Scientist: The target is a bacterial addiction module toxin of the HicA family: MPNIPIVRAEKLVKVLKKNGFIHFRSKGSHQIFVNKAKKITVSVPVHKGRDLGKGITLAILKDAEISLDKFLKDI

The starting binder is a nanobody: EVQLQESGGGLVQAGGSLRLSCAASGRTSGLLAMGWFRQAPGKEREFVAEILLRYGTTYYADSVKGRFTISRDNAKNTVYLQMNSLKPEDTAVYYCAAYDYYYDSYRYWGQGTQVTVSS

Structure prediction before any mutation:
Amino acid sequence: MPNIPIVRAEKLVKVLKKNGFIHFRSKGSHQIFVNKAKKITVSVPVHKGRDLGKGITLAILKDAEISLDKFLKDI
Amino acid sequence: EVQLQESGGGLVQAGGSLRLSCAASGRTSGLLAMGWFRQAPGKEREFVAEILLRYGTTYYADSVKGRFTISRDNAKNTVYLQMNSLKPEDTAVYYCAAYDYYYDSYRYWGQGTQVTVSS
Repeated sequence: MPNIPIVRAEKLVKVLKKNGFIHFRSKGSHQIFVNKAKKITVSVPVHKGRDLGKGITLAILKDAEISLDKFLKDI
Repeated sequence: EVQLQESGGGLVQAGGSLRLSCAASGRTSGLLAMGWFRQAPGKEREFVAEILLRYGTTYYADSVKGRFTISRDNAKNTVYLQMNSLKPEDTAVYYCAAYDYYYDSYRYWGQGTQVTVSS
């Protein structure tokens, strides 16, 4: 049960970009990001004015292979 | 290297349906997406549909939304284009294409399959 702050999707997107991810495609509320070097693709639900759920945030960080320490540094 | 093979083209009357298939072989682990493009005589090749391989997310050109459906086989490196309510304006050579991580582009292309829609 990692202790992380609750964040908006925009904050998570900034962290992804600091970690080599670039925007690839969008559909509806979801933005798709790609790290070409690692061949990783992640999908981020973006709803203006709403926080991401902690579970979704942790799942995206795991899929992106971004450690919690790195996430907390990059916030 | 990735090889793409289209099938399923042909002649069909307006209002009819047709299903195209594209089988991918070779080093497919580096692909982000697969898609369909088309080229009518005297026109530039245009985007038709795309499916992202990880999430199954689909995208369509406005001209085909609601009529065409791109899908993939869960167990195979095969994508399909179900074309319903076909119009003469859909007449073209349809190309399967694959988007590669490394080249950041649709690098791999099939040889194309002719679709002809008669009125």

How does it sit on the toxin?

Colleague: The structures are computed rather than measured, and so is every verdict on whether a change helps, harms or preserves binding. Numbering runs sequentially along each chain.

The nanobody covers a patch made mostly of strands. Its L32, L52 and Y99 gather around target F24, with L32 also reaching V34 and L52 reaching I32. In CDR2, binder E50 forms a salt bridge with target R25, and T57, T58 and Y59 meet target K27. Binder R54 and Y55 lie against target T41. In CDR3, Y101 contacts target V34, K39 and T41, while D104 pairs with target K36.

Scientist: What does E50W do in CDR2?

Colleague: Predicted affinity is lower. Glutamate offers a negative charge to target R25, and with tryptophan there the variant has no reliable docked position. Lost charge and added bulk could both contribute. The start remains the working design.

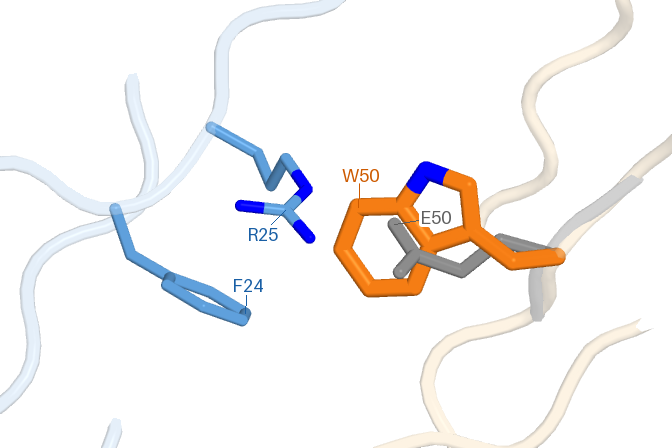
E50W is overlaid on the earlier pose, with the old side chain gray, the new one orange, and target F24 and R25 blue. These views use one predicted model apiece and draw its polar contacts as dashes; the discussion ignores those that don't recur across predictions.

Scientist: And Y55V, in the same loop?

Colleague: Predicted affinity is much higher, and this becomes the working design. Tyrosine packs along target T41, V42 and S43 and hydrogen bonds to the backbone of T41 and S43, whereas valine just rests on T41. Binder Y101 gains packing on target I40, and binder R54 loses a salt bridge to target D63. The contacts alone don't explain the gain, though a compact side chain may let the nanobody settle better against the strand.

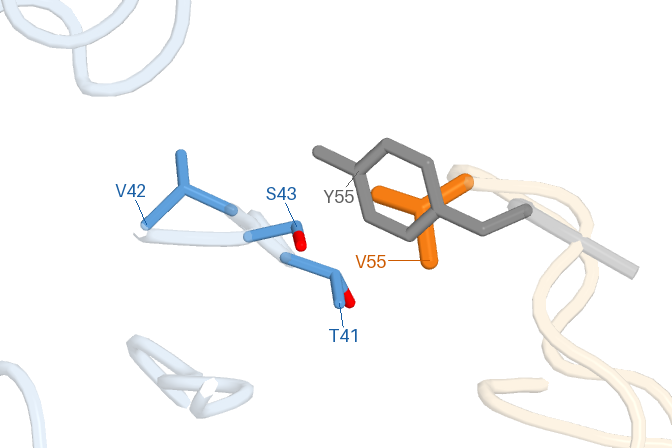
Y55V is shown with target T41, V42 and S43.

Scientist: How about T57E, also in CDR2?

Colleague: It lowers predicted affinity, so threonine stays. Threonine packs against target K27, and glutamate makes a salt bridge with it instead. An exposed charge pair may not repay the cost of displacing water and immobilizing two flexible side chains.

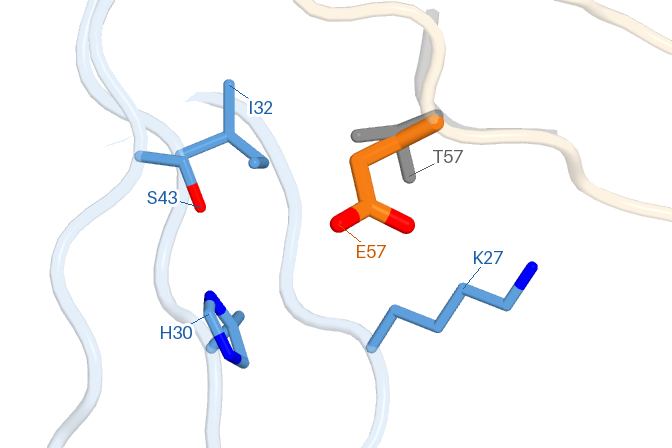
T57E appears beside target K27, H30, I32 and S43.

Scientist: What happens with L32I in CDR1?

Colleague: Predicted affinity falls sharply, and leucine is retained. It lies against target F24 and V34, but the isoleucine variant cannot be placed with confidence. Both residues are hydrophobic and equal in size, so I infer that shape matters: isoleucine branches closer to the backbone.

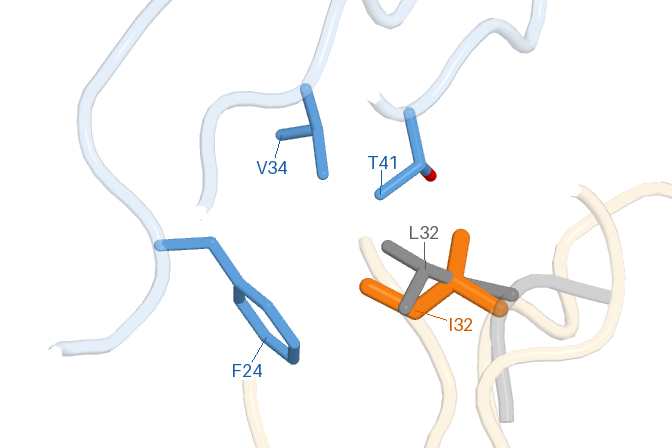
L32I is shown with target F24, V34 and T41.

Scientist: And G30L, nearby in CDR1?

Colleague: Predicted affinity is essentially unchanged. Glycine only grazes target K39, while leucine packs against it. Leaning on a flexible lysine seems to add little, and the working design keeps glycine.

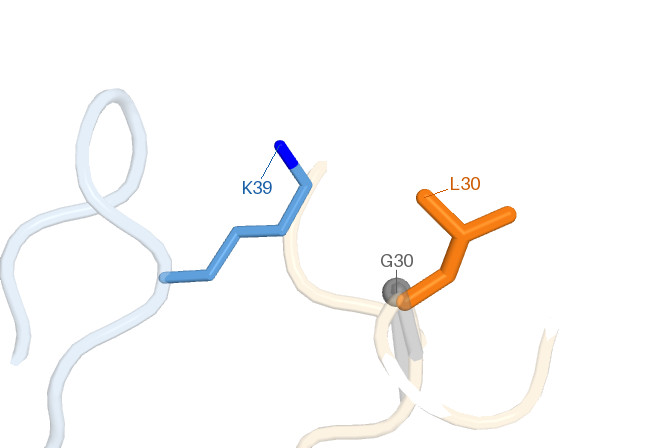
G30L appears next to target K39.

Scientist: What about D104N with Y106V, both in CDR3?

Colleague: The pair gives lower predicted affinity and is dropped. Aspartate packs on target K36 and forms a salt bridge with it, while neutral asparagine hardly reaches it. Neither residue at binder position 106 keeps steady contact with the toxin. Binder R54 also loses its packing on target T41, and binder Y99 on target F24. The missing charge is a plausible cause, but Y106V could affect the loop's shape.

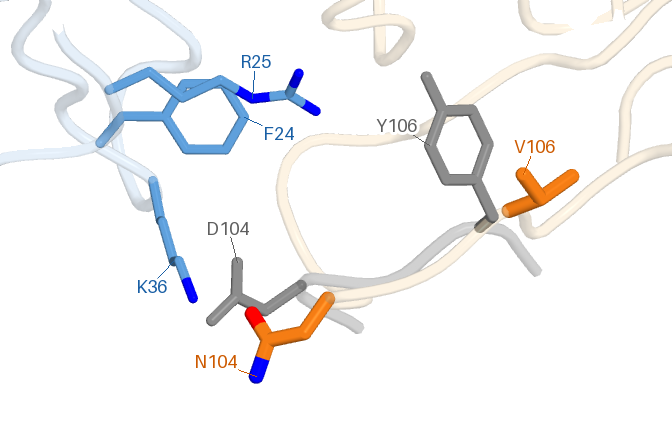
D104N and Y106V are shown with target F24, R25 and K36.

Scientist: Suppose E50Y in CDR2 is combined with Y101S in CDR3?

Colleague: Predicted affinity is far lower, and neither is kept. Tyrosine at 50 lacks the charge that pairs with target R25. Serine at 101 removes a ring that packs on target V34, K39 and I40, from a residue that also hydrogen bonds to T41 and the K39 backbone. No dependable pose emerges, and either change could be responsible.

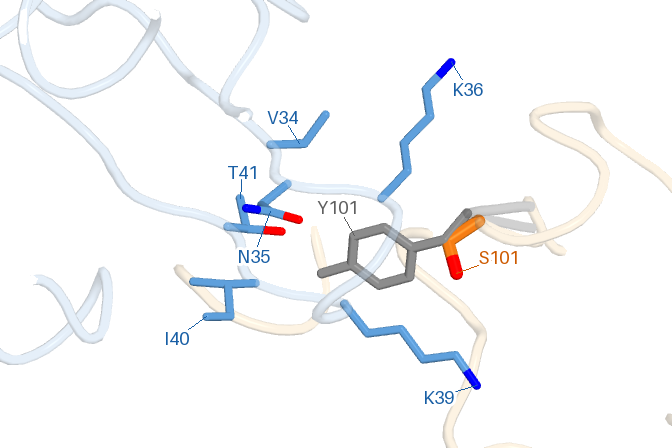
Y101S is laid onto the earlier pose with target V34, N35, K36, K39, I40 and T41.

Scientist: How do L52Y and T58E fare together in CDR2?

Colleague: They bring a large drop in predicted affinity, so the working design stands. In it, L52 packs on target I32, and T58 hydrogen bonds to target K27 through both backbone and side chain. The variant's placement is uncertain. Tyrosine might crowd the hydrophobic patch, or glutamate might disrupt the bonding to K27.

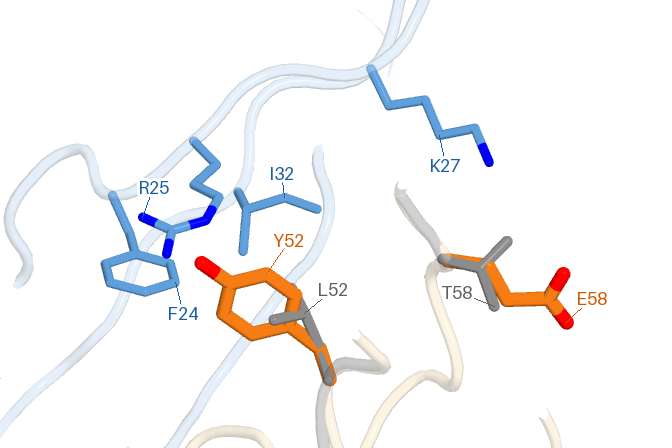
L52Y and T58E are overlaid on the earlier pose near target F24, R25, K27 and I32.

Scientist: What does R54K do in that loop?

Colleague: Predicted affinity is higher, and lysine joins V55 in the working design. Both arginine and lysine hydrogen bond to the backbone of target K39 and pack on T41, so the contacts don't explain the difference. Lysine's smaller charged tip may simply fit more easily.

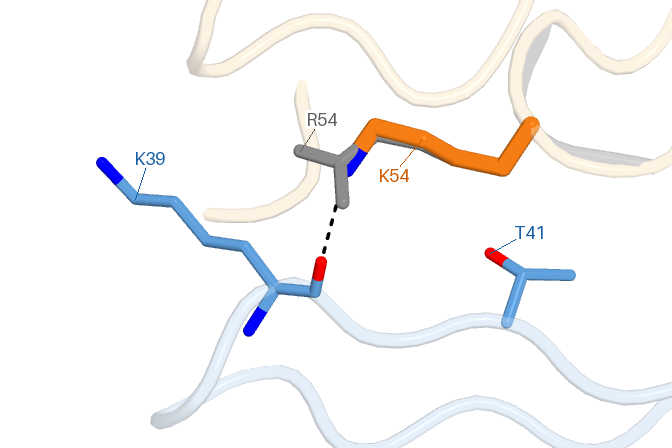
R54K is shown with target K39 and T41.

Scientist: And L32Y in CDR1 with L52W in CDR2?

Colleague: This variant is much lower in predicted affinity and is set aside. Binder L32 rests on target F24 and V34, and binder L52 on target I32. With large rings at both positions, no convincing pose is found. Crowding seems likely, though the pair doesn't reveal where.

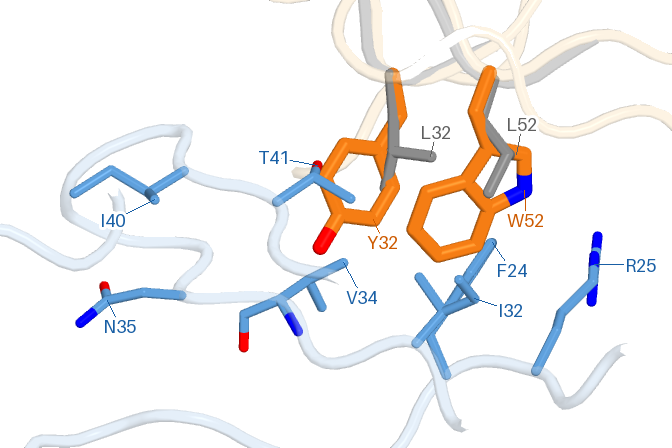
L32Y and L52W are laid onto the earlier pose among target residues including F24, I32 and V34.

Scientist: What about E50D in CDR2 plus D100E in CDR3?

Colleague: Together they raise predicted affinity, and both enter the working design. Aspartate at 50 keeps the salt bridge to target R25 with a shorter side chain, while position 100 has no lasting target contact either way. Binder Y101 gains packing on target K36 as binder D104 loses it. A shorter acid might hold R25 more firmly, but neither change can be credited separately.

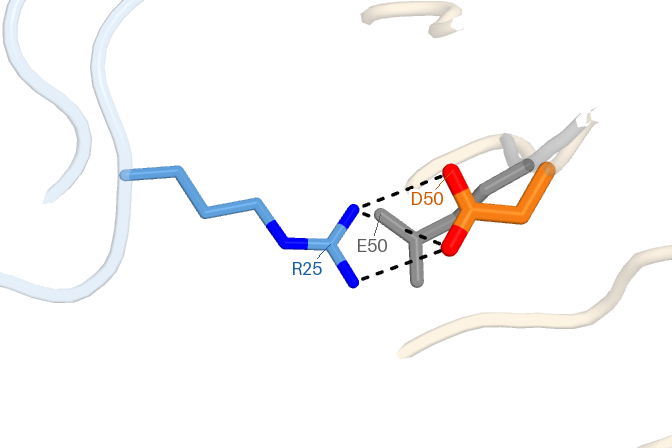
E50D appears with target R25.

Scientist: How about S29R in CDR1 with T58S in CDR2?

Colleague: Predicted affinity stays about level, so neither is adopted. Serine and arginine at 29 both merely brush target K39. Serine at 58 keeps the backbone hydrogen bond to target K27 but loses the side-chain one. That bond may be dispensable, unless the two changes offset each other.

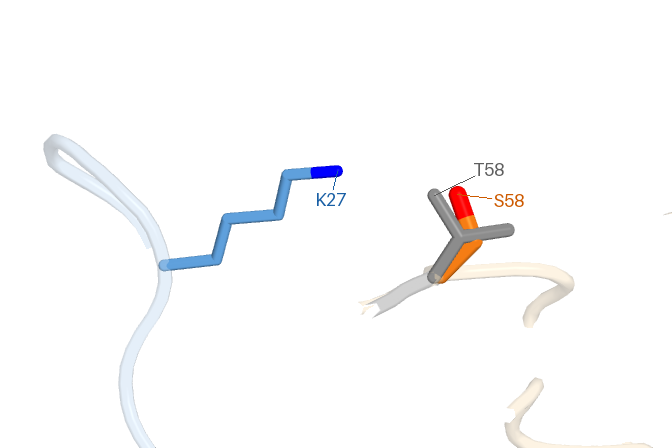
T58S is shown with target K27.

Scientist: What does D50L do in CDR2?

Colleague: Predicted affinity drops steeply, and aspartate stays. Leucine cannot form the salt bridge to target R25, and the variant has no trustworthy pose. Since leucine is fairly close to aspartate in size and shape, this points to charge as the important property.

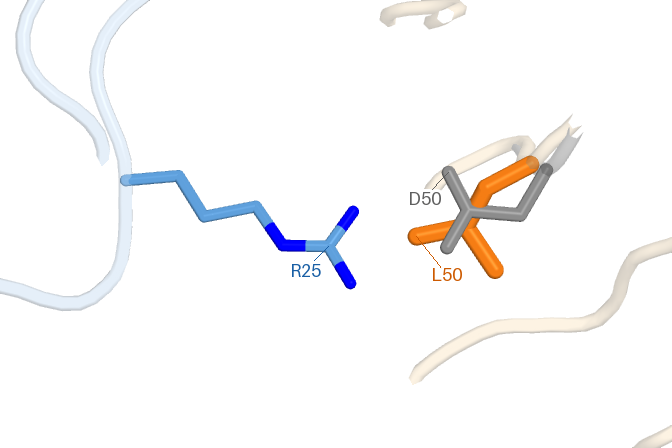
D50L is overlaid on the earlier pose beside target R25.

Scientist: And L52H with Y59R, both in CDR2?

Colleague: Far lower predicted affinity, so both are discarded. Binder L52 packs on target I32 and binder Y59 on target R25 and K27, but the variant cannot be docked reliably. Histidine puts a polar ring at a hydrophobic contact, and arginine brings a positive charge near two others. Either could account for the result.

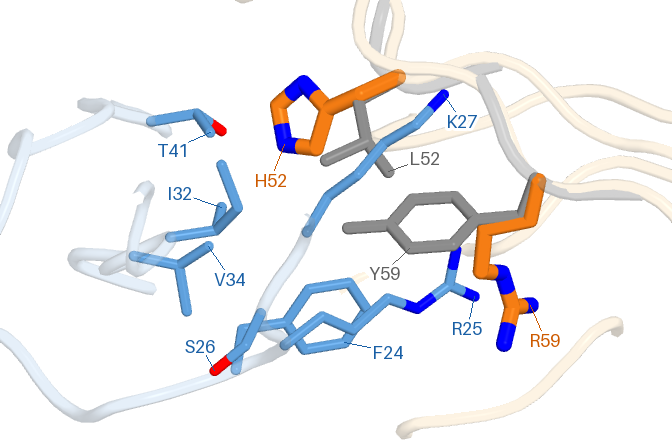
L52H and Y59R are laid onto the earlier pose among target residues including R25, K27 and I32.

Scientist: What happens with L32N in CDR1?

Colleague: Predicted affinity is much lower, and leucine remains. Its packing on target F24 and V34 gives way to an unresolved pose. Asparagine branches like leucine, but its polar amide probably suits that hydrophobic surface poorly.

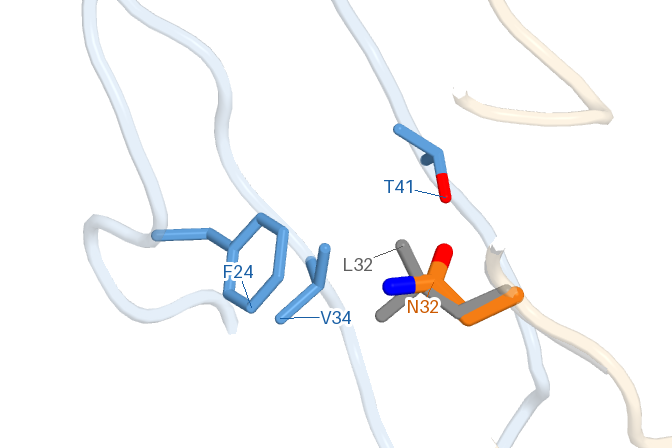
L32N is overlaid on the earlier pose with target F24, V34 and T41.

Scientist: How about Y102W in CDR3?

Colleague: There is no appreciable change in predicted affinity, so tyrosine stays. It packs on target K36 and K39, while tryptophan packs on K36 and A37. This target loop seems to accommodate either ring.

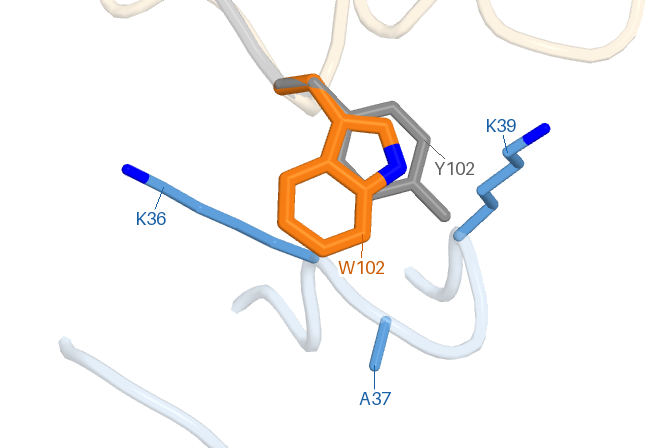
Y102W is shown with target K36, A37 and K39.

Scientist: And L32Y by itself in CDR1?

Colleague: It greatly lowers predicted affinity and is not kept. Leucine's contacts with target F24 and V34 are replaced by no well-defined pose, so this change needs no help from L52W to cause a large loss. Taken with isoleucine and asparagine, it suggests the site selects for leucine's size, shape and hydrophobicity together.

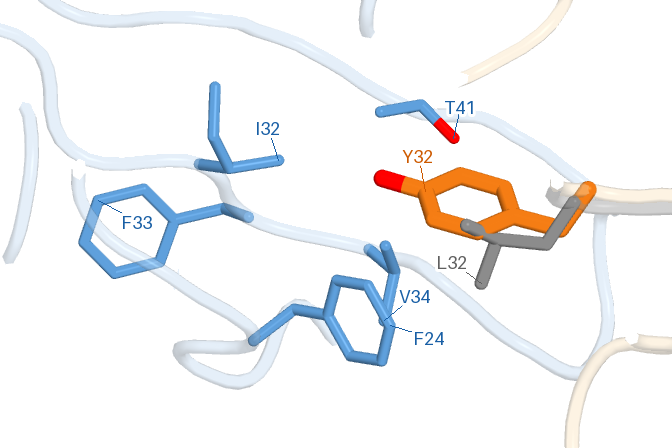
L32Y is laid onto the earlier pose near target F24, I32, F33, V34 and T41.

Scientist: Which design comes out best overall?

Colleague: The one carrying E50D, R54K, Y55V and D100E. Its predicted affinity is much higher than the start's, and its interface is modelled with confidence: EVQLQESGGGLVQAGGSLRLSCAASGRTSGLLAMGWFRQAPGKEREFVADILLKVGTTYYADSVKGRFTISRDNAKNTVYLQMNSLKPEDTAVYYCAAYEYYYDSYRYWGQGTQVTVSS

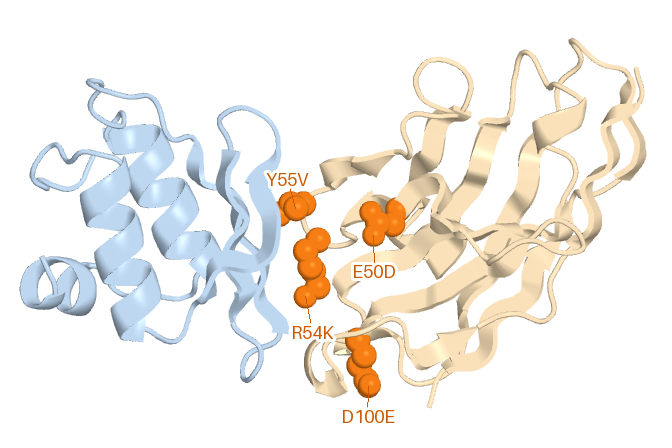
The whole final complex shows the target in pale blue, the binder in pale orange, and side chains that differ from the start as orange spheres.

Scientist: So what does this target want from a binder?

Colleague: The predictions favor leucine at binder position 32 against target F24 and V34, and an acid at 50 facing target R25. Beside target T41, they prefer compact valine to tyrosine at 55, and lysine to arginine at 54.

They also support keeping binder L52 on target I32, Y59 on R25 and K27, Y101 across V34 and the K39 to T41 stretch, and D104 paired with K36. That evidence is weaker, because those positions change only in pairs. Binder positions 29, 30 and 102 look more tolerant.

The things to avoid are an uncharged residue at 50, a polar, aromatic or differently branched one at 32, and glutamate at 57. Extra contacts with the target's lysines bring no predicted gain on their own, so fit appears to matter more here than added contact.